Student: How does a nanobody grip a mostly helical surface where greasy side chains lie among charges of both signs? The target is an HTH arsR-type domain-containing protein.

Target sequence: MDQKAVMIQEISSFFKVLGDKTRLSLLFLLEEESRNVSELAQALGMEQSAVSHQLKVLKDAKIVKSNRQGKSNYYSLDDGHIFTLLKQVRDHIQEDA

Starting nanobody: QVQLQESGGGLVQAGGSLRLSCAASGRTDSLIAMGWFRQAPGKEREFVTAINLDPDSANYADSVKGRFTISRDNAKNTAYLQMNSLKPEDTAVYYCAGRDLFVRRRGGEYDYWGQGTQVTVSS

Computed backbone of the complex, before any changes:
């Protein structure tokens, strides 16, 4: 498989991970500041186990990262590229409104 | 943009039940969660429960788990709070709240608030 075909496949998989309303909601909350599962669950009206599952999907895809602080893991966007991507998509959607 | 209207509050004896309703109207397309907060006199407003509108999932404060149930109807514009085994400590003004996907707020606060409905639990 050539390099272009592999890259297209990886980009497609990345956007499939992002193309979920719950995962996007989590990412928008994490843009503001790092948060633990309890805070995210309260903000979204979700069970903590459901939030943890979605965060694992995002972490496995290298979209978020975690940092342990005591007994709690705090999550944030993995790097500045993720933040920039989300901002650009949001700006684009709002310009068309 | 989104209006929330609570109903169903009242006076009830300890051990009793009440059901609160919250109707959402206006531009509800961007709502991702609806919930209930409460405020007793002289205290700070506290989280009670919330339900995510897609997928259906709910979060409860420890103090109400097993006694309160949040739900929504098939139309997705109304949330209900069933309150069972009520205690005098549950006495408060109950506020419906809504979380918007696109409104940016610090601290993860909910974006829309109703005017509140009084729940009084007598001992």
């Amino acid at each position: 498989m050539d390099q272009k075909a592999v890259m297209i496949q990886e980009i497609s998989s990345f956007f499939k991970v992002l193309g979920d309303k719950t995962r996007l909601s989590l990412l928008f909350l994490l843009e503001e500041e790092s948060r633990n599962v309890s805070e995210l669950a309260q903000a979204l009206g979700m069970e903590q186990s459901a939030v943890s599952h979605q965060l694992k999907v995002l972490k496995d895809a290298k979209i978020v990262k975690s940092n342990r602080q005591g007994k709690s893991n705090y999550y944030s966007l993995d790097d500045g590229h993720i933040f920039t991507l989300l901002k650009q998509v949001r700006d684009h959607i709002q310009e068309d409104a | 943009q989104v209006q929330l209207q609570e109903s169903g509050g009242g006076l009830v004896q300890a051990g009793g039940s009440l059901r609160l309703s919250c109707a959402a109207s206006g531009r509800t397309d961007s709502l991702i969660a609806m919930g209930w907060f409460r405020q007793a006199p002289g205290k700070e407003r506290e989280f009670v429960t919330a339900i995510n509108l897609d997928p259906d999932s709910a979060n409860y404060a420890d103090s109400v788990k097993g006694r309160f149930t949040i739900s929504r109807d098939n139309a997705k514009n109304t949330a209900y709070l069933q309150m069972n085994s009520l205690k005098p400590e549950d006495t408060a003004v109950y506020y419906c709240a809504g979380r918007d996907l696109f409104v940016r707020r610090r601290g993860g606060e909910y974006d829309y608030w109703g005017q509140g409905t009084q729940v009084t639990v007598s001992s």

Tutor: It has to cover nonpolar surface without stranding polar groups away from water. Every structure and binding change here is computed, not measured. Numbering is sequential along each chain, not an antibody scheme, and mutations are always in the binder.

Student: Explain what Arg99 to Leu and Phe102 to Trp, both in CDR3, do to binding. The starting design has no reliable pose, so their original contacts are unknown.

Tutor: They greatly enhance predicted binding, giving the best design so far. Leu99 rests on target Leu29, while Trp102 lies against target Ile93 and Gln94, with a backbone hydrogen bond to Gln94. Better nonpolar coverage probably helps, though neither mutation can be credited alone.

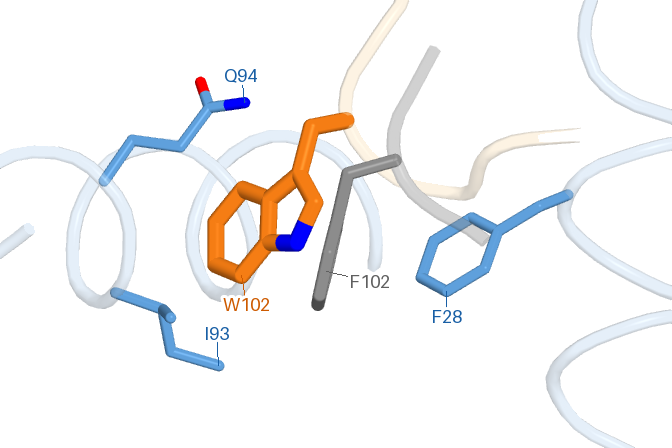
Phe102 to Trp near target Phe28, Ile93 and Gln94, with the old side chain gray, the new one orange and target residues blue. The close-ups each come from a single predicted structure, whose polar contacts are dashed; the text goes by what most predictions agree on, which may be fewer bonds.

Student: In CDR1, Ala33 sits against target Leu44; in CDR2, Asp54 makes a salt bridge and a backbone hydrogen bond with target Lys21. Can Ala33 to Lys with Asp54 to Thr out-bind the best design so far?

Tutor: No, it is predicted to fall far short, with no dependable pose. Putting a long, charged side chain against leucine while removing a salt bridge may be the cause.

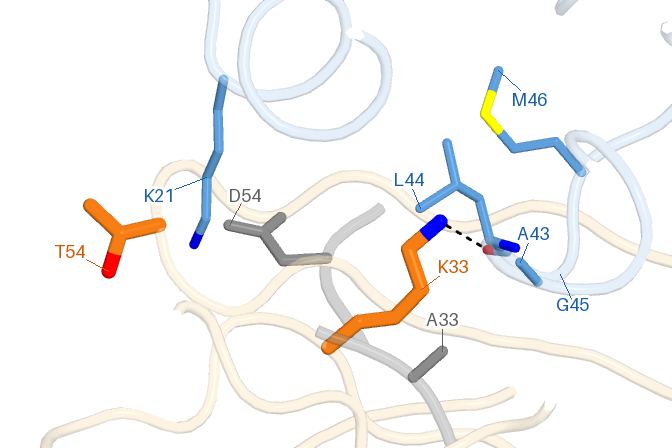
Ala33 to Lys and Asp54 to Thr near target Lys21, Leu44 and Gly45.

Student: Ile32 in CDR1 grazes target Ser25 and Leu44. Asn52 in CDR2 hydrogen-bonds to the target backbone at Leu44 and Gly45 and contacts Met46. Is Ile32 to His with Asn52 to Glu a stronger binder or a weaker one?

Tutor: A much weaker one in the prediction, and its placement is uncertain. Glutamate's side chain cannot donate a hydrogen bond as asparagine's does, which may matter beside exposed backbone.

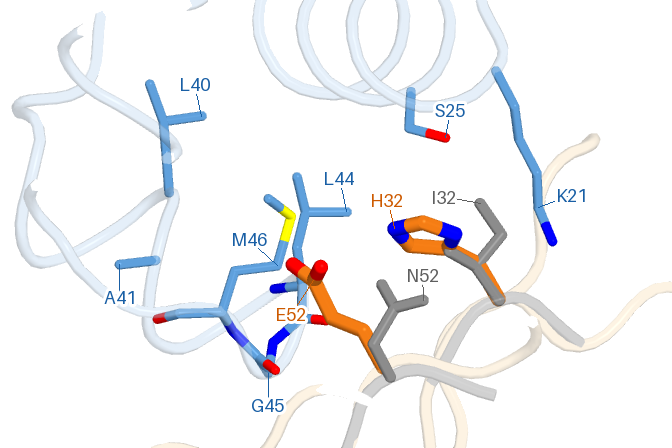
Asn52 to Glu and Ile32 to His, overlaid on the earlier pose, near target Ser25, Leu44, Gly45 and Met46.

Student: Should I prioritize Ile32 to Phe with Ser57 to Gly? Ile32 has those light contacts, and Ser57 in CDR2 hydrogen-bonds to the backbone of target Gly45.

Tutor: No, deprioritize it; predicted binding falls. Phe32 presses on target Lys21, Ser25 and Leu44, and binder Leu101 gains contact with Ser25, but Gly57 only skims target Gly45 and Glu47. The lost hydrogen bond and a floppier loop may outweigh the added packing.

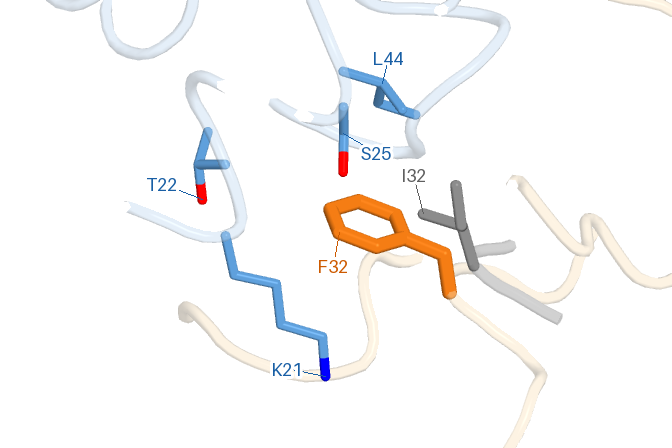
Ile32 to Phe near target Lys21, Thr22, Ser25 and Leu44.

Student: In CDR3, Arg105 lies near the like charge of target Arg90. Tyr110 rests on target Ala43 and hydrogen-bonds to the backbone there and at Gln42. What do Arg105 to Ile and Tyr110 to Trp do?

Tutor: They severely impair predicted binding, leaving no trustworthy pose. Tryptophan is bulkier and lacks tyrosine's hydroxyl, so it may disrupt those bonds, though Ile105 could contribute.

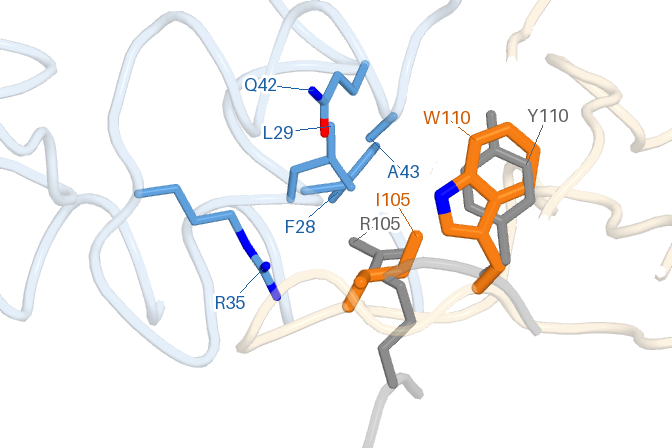
Arg105 to Ile and Tyr110 to Trp, overlaid on the earlier pose, near target Phe28, Leu29, Gln42 and Ala43.

Student: Can Arg105 to Pro alone, removing that charge near target Arg90, beat the best design so far?

Tutor: No, the prediction is roughly a tie, so the round one design stays. Pro105 just brushes target Glu32. The like-charge pairing apparently costs little, or proline offsets the relief.

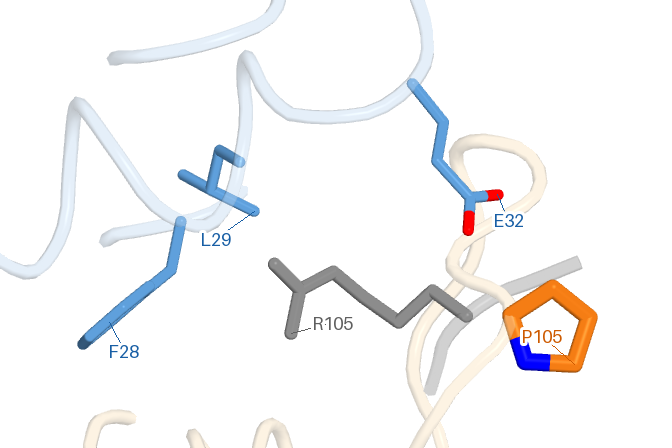
Arg105 to Pro near target Phe28, Leu29 and Glu32.

Student: Leu99 contacts target Leu29, and Trp102 contacts target Ile93 and Gln94. Does Leu99 to Val with Trp102 to Gln make a stronger binder or a weaker one?

Tutor: A far weaker one, as modelled, with no settled pose. Both side chains lose nonpolar bulk, suggesting that at least one position depends on it.

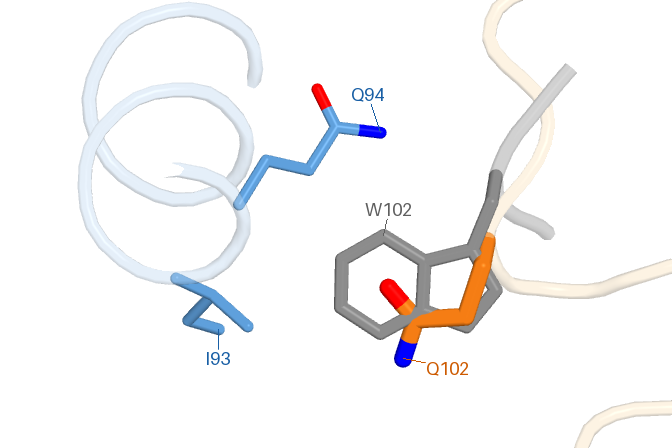
Trp102 to Gln, overlaid on the earlier pose, near target Ile93 and Gln94.

Student: Is Glu109 to Asp with Tyr110 to Thr worth prioritizing? Glu109 in CDR3 has no consistent partner, while Tyr110 bonds to the backbone of target Gln42 and Ala43.

Tutor: No; expected binding drops sharply, and the pose becomes unreliable. Threonine is probably too short to replace tyrosine. Both rounds that replace Tyr110 fare badly, although neither isolates it.

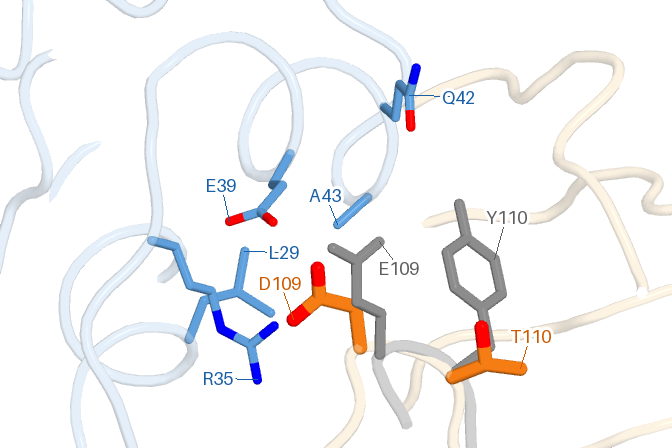
Tyr110 to Thr and Glu109 to Asp, overlaid on the earlier pose, near target Arg35, Glu39, Gln42 and Ala43.

Student: Explain the effect of Val103 to Lys with Glu109 to Ala. Neither original CDR3 residue keeps a lasting contact with the target.

Tutor: The pair enhances predicted binding and becomes the best design so far. Lys103 grazes target Arg90, and Ala109 grazes target Leu29, Arg35 and Ala43. Elsewhere, binder Leu101 meets target Ser25, binder Arg106 meets target Glu32, and Trp102 gains a backbone hydrogen bond to Arg90. The benefit may come indirectly, from the loop settling differently.

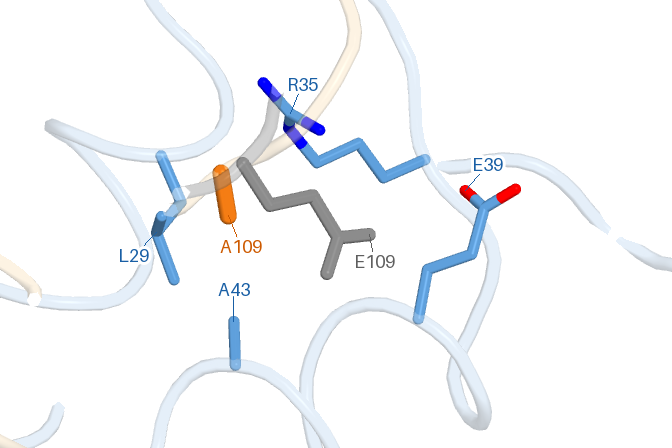
Glu109 to Ala near target Leu29, Arg35, Glu39 and Ala43.

Student: Asn52 bonds to the backbone of target Leu44, and Leu99 now lightly touches target Leu29, Ala43 and Leu44. Can Asn52 to Thr with Leu99 to Met out-bind this new design?

Tutor: No, computed binding falls far short, without a credible pose. Threonine may not reach the backbone, and methionine may fit less neatly than leucine.

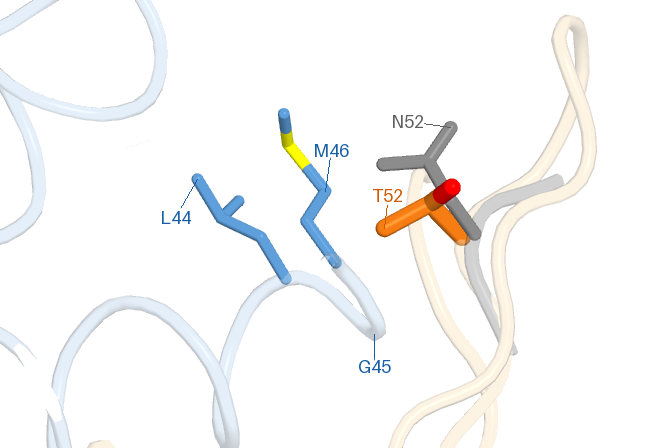
Asn52 to Thr, overlaid on the earlier pose, near target Leu44, Gly45 and Met46.

Student: Asp54 now only brushes target Lys21. Leu101 lies on target Ser25 and Phe28, with a backbone hydrogen bond to Arg90. Which describes Asp54 to Tyr with Leu101 to Tyr, stronger or weaker?

Tutor: Much weaker by prediction, and no clear pose emerges. The rings may crowd the interface, and the acid near Lys21 is gone.

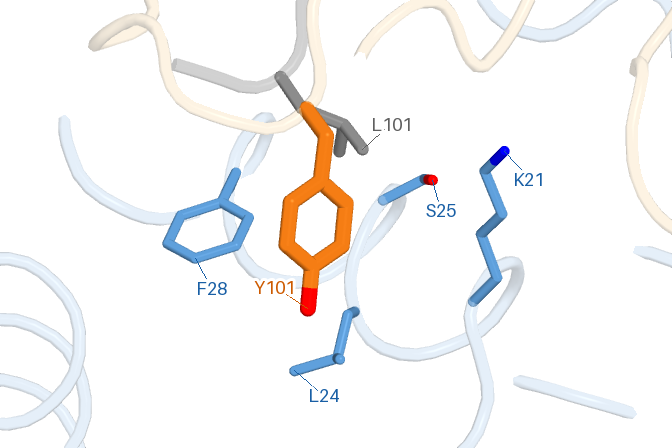
Leu101 to Tyr near target Lys21, Leu24, Ser25 and Phe28.

Student: In CDR2, Ala58 pairs backbone to backbone with target Gly45. Asn59 contacts target Ala41, Gln42 and Gly45 and hydrogen-bonds to the Met46 backbone. Should I prioritize Ala58 to His with Asn59 to Arg?

Tutor: No; predicted binding falls steeply, and the binder cannot be placed reliably. Such a close backbone approach probably leaves little room for this bulkier pair.

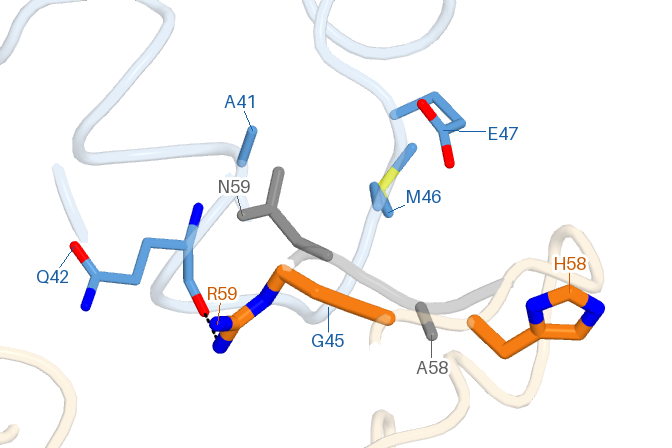
Asn59 to Arg and Ala58 to His near target Ala41, Gln42, Gly45 and Met46.

Student: Ala33 rests on target Leu44, and Arg106 in CDR3 on target Glu32. What happens with Ala33 to Val and Arg106 to His?

Tutor: They impair modelled binding. Val33 still meets Leu44, but His106 only skims target Glu33. Despite gains elsewhere, CDR3 loses backbone hydrogen bonds to target Arg90 and Arg35. Removing a positive charge beside the glutamates may shift the loop, though valine could also be responsible.

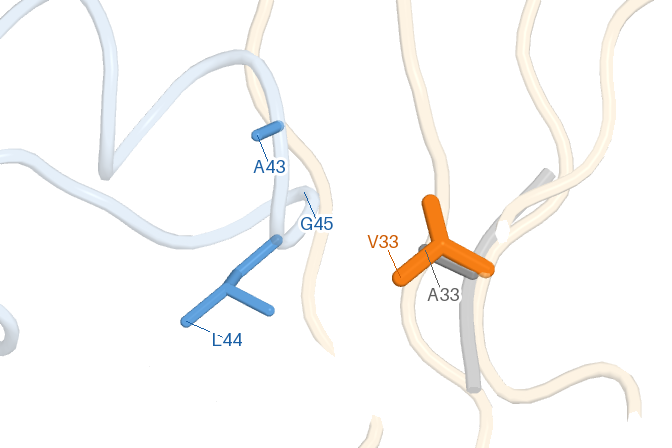
Ala33 to Val near target Ala43, Leu44 and Gly45.

Student: Can Ala58 to Asn with Arg104 to Lys out-bind the best design so far? Ala58 has its bond to target Gly45, and Arg104 in CDR3 lies against target Arg90.

Tutor: No, it falls short in the prediction. Asn58 keeps the backbone bond, while Lys104 merely grazes target Glu32. Binder Arg106 loses its packing on Glu32, and binder Gly107 its bond to target Glu33. Arginine's broad, flat tip may support this loop better than lysine does.

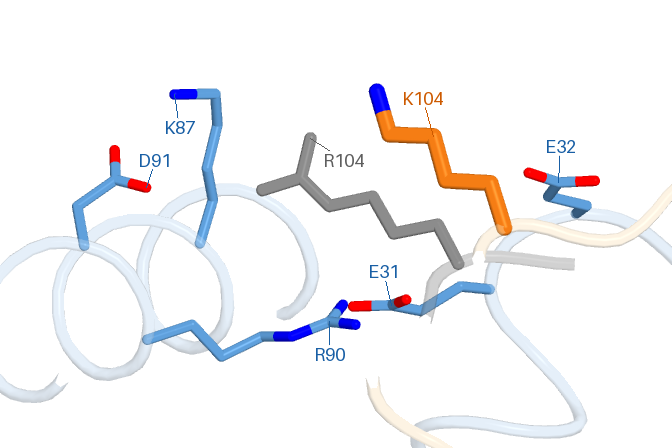
Arg104 to Lys near target Glu31, Glu32, Lys87 and Arg90.

Student: Pro55 in CDR2 has no regular target contact, and Arg105 now skims target Phe28, Leu29, Glu32 and Arg35. Is Pro55 to Phe with Arg105 to Pro stronger or weaker?

Tutor: Stronger, as predicted, making it the best design so far. Phe55 lightly touches target Thr22, and Pro105 target Glu32. Binder Asn52 and Asp54 gain packing on target Gly45 and Lys21 respectively, though some CDR3 contacts go. Pro105 alone tied earlier, which hints that Phe55 helps seat CDR2, but that was in a different background.

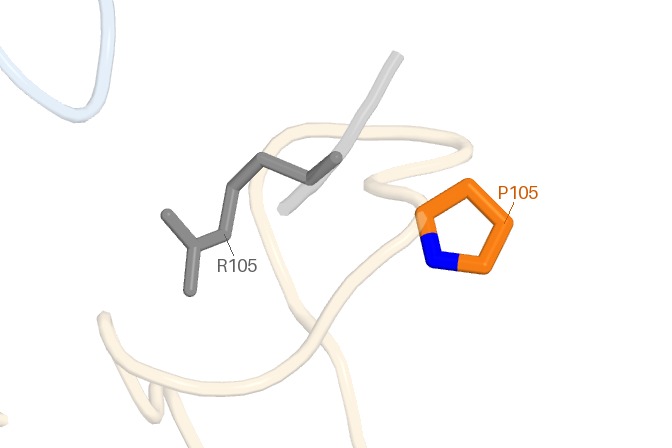
Arg105 to Pro, with the old binder overlaid on the new pose and no target residue close enough to draw.

Student: Gly108 in CDR3 has a glancing contact with target Arg35. Should I prioritize Gly108 to Asn?

Tutor: Yes; predicted binding rises, and the mutation is kept. Asn108 has no persistent target contact, so direct contacts don't explain the gain. Binder Arg104 now lies against target Glu31 and Glu32, while Trp102 trades packing on target Arg90 and Ile93 for a backbone hydrogen bond to Arg90. Replacing flexible glycine may favor a better loop shape.

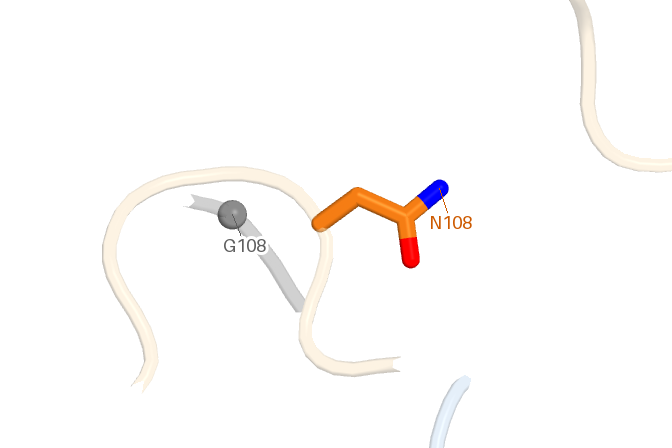
Gly108 to Asn, with no target residue close enough to draw.

Student: Which design comes out best overall?

Tutor: That one, with far stronger predicted binding than the start and a confidently modelled interface. It carries Pro55 to Phe, Arg99 to Leu, Phe102 to Trp, Val103 to Lys, Arg105 to Pro, Gly108 to Asn and Glu109 to Ala.

Final sequence: QVQLQESGGGLVQAGGSLRLSCAASGRTDSLIAMGWFRQAPGKEREFVTAINLDFDSANYADSVKGRFTISRDNAKNTAYLQMNSLKPEDTAVYYCAGLDLWKRPRGNAYDYWGQGTQVTVSS

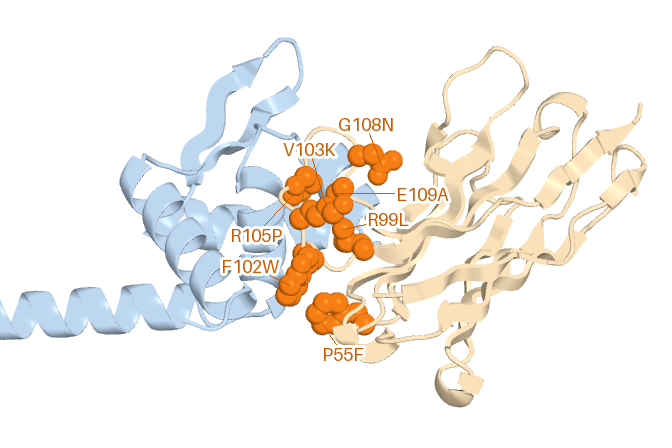
The final complex, with the target pale blue, the binder pale orange and side chains that differ from the start as orange spheres.

Student: So what does this target want from a binder?

Tutor: The predictions favor nonpolar bulk in CDR3: Leu99 together with Trp102, the latter against target Gln94, and Leu101 on target Ser25, Phe28 and Leu29. Along the target's stretch from Ala41 to Met46, they favor a small Ala33 and hydrogen bonds to the backbone from Asn52, Ser57, Ala58, Asn59 and Tyr110. Charges are matched, with Asp54 facing target Lys21, Arg104 facing target Glu31 and Glu32, and Arg106 also facing Glu32.

They disfavor bulky or charged replacements beside that backbone stretch, losing its hydrogen bonds, and shrinking positions 99 and 102 together, though these lessons rest on paired mutations. With the anchors in place, the predicted gains come from positions that hardly touch the target, probably by reshaping the loops.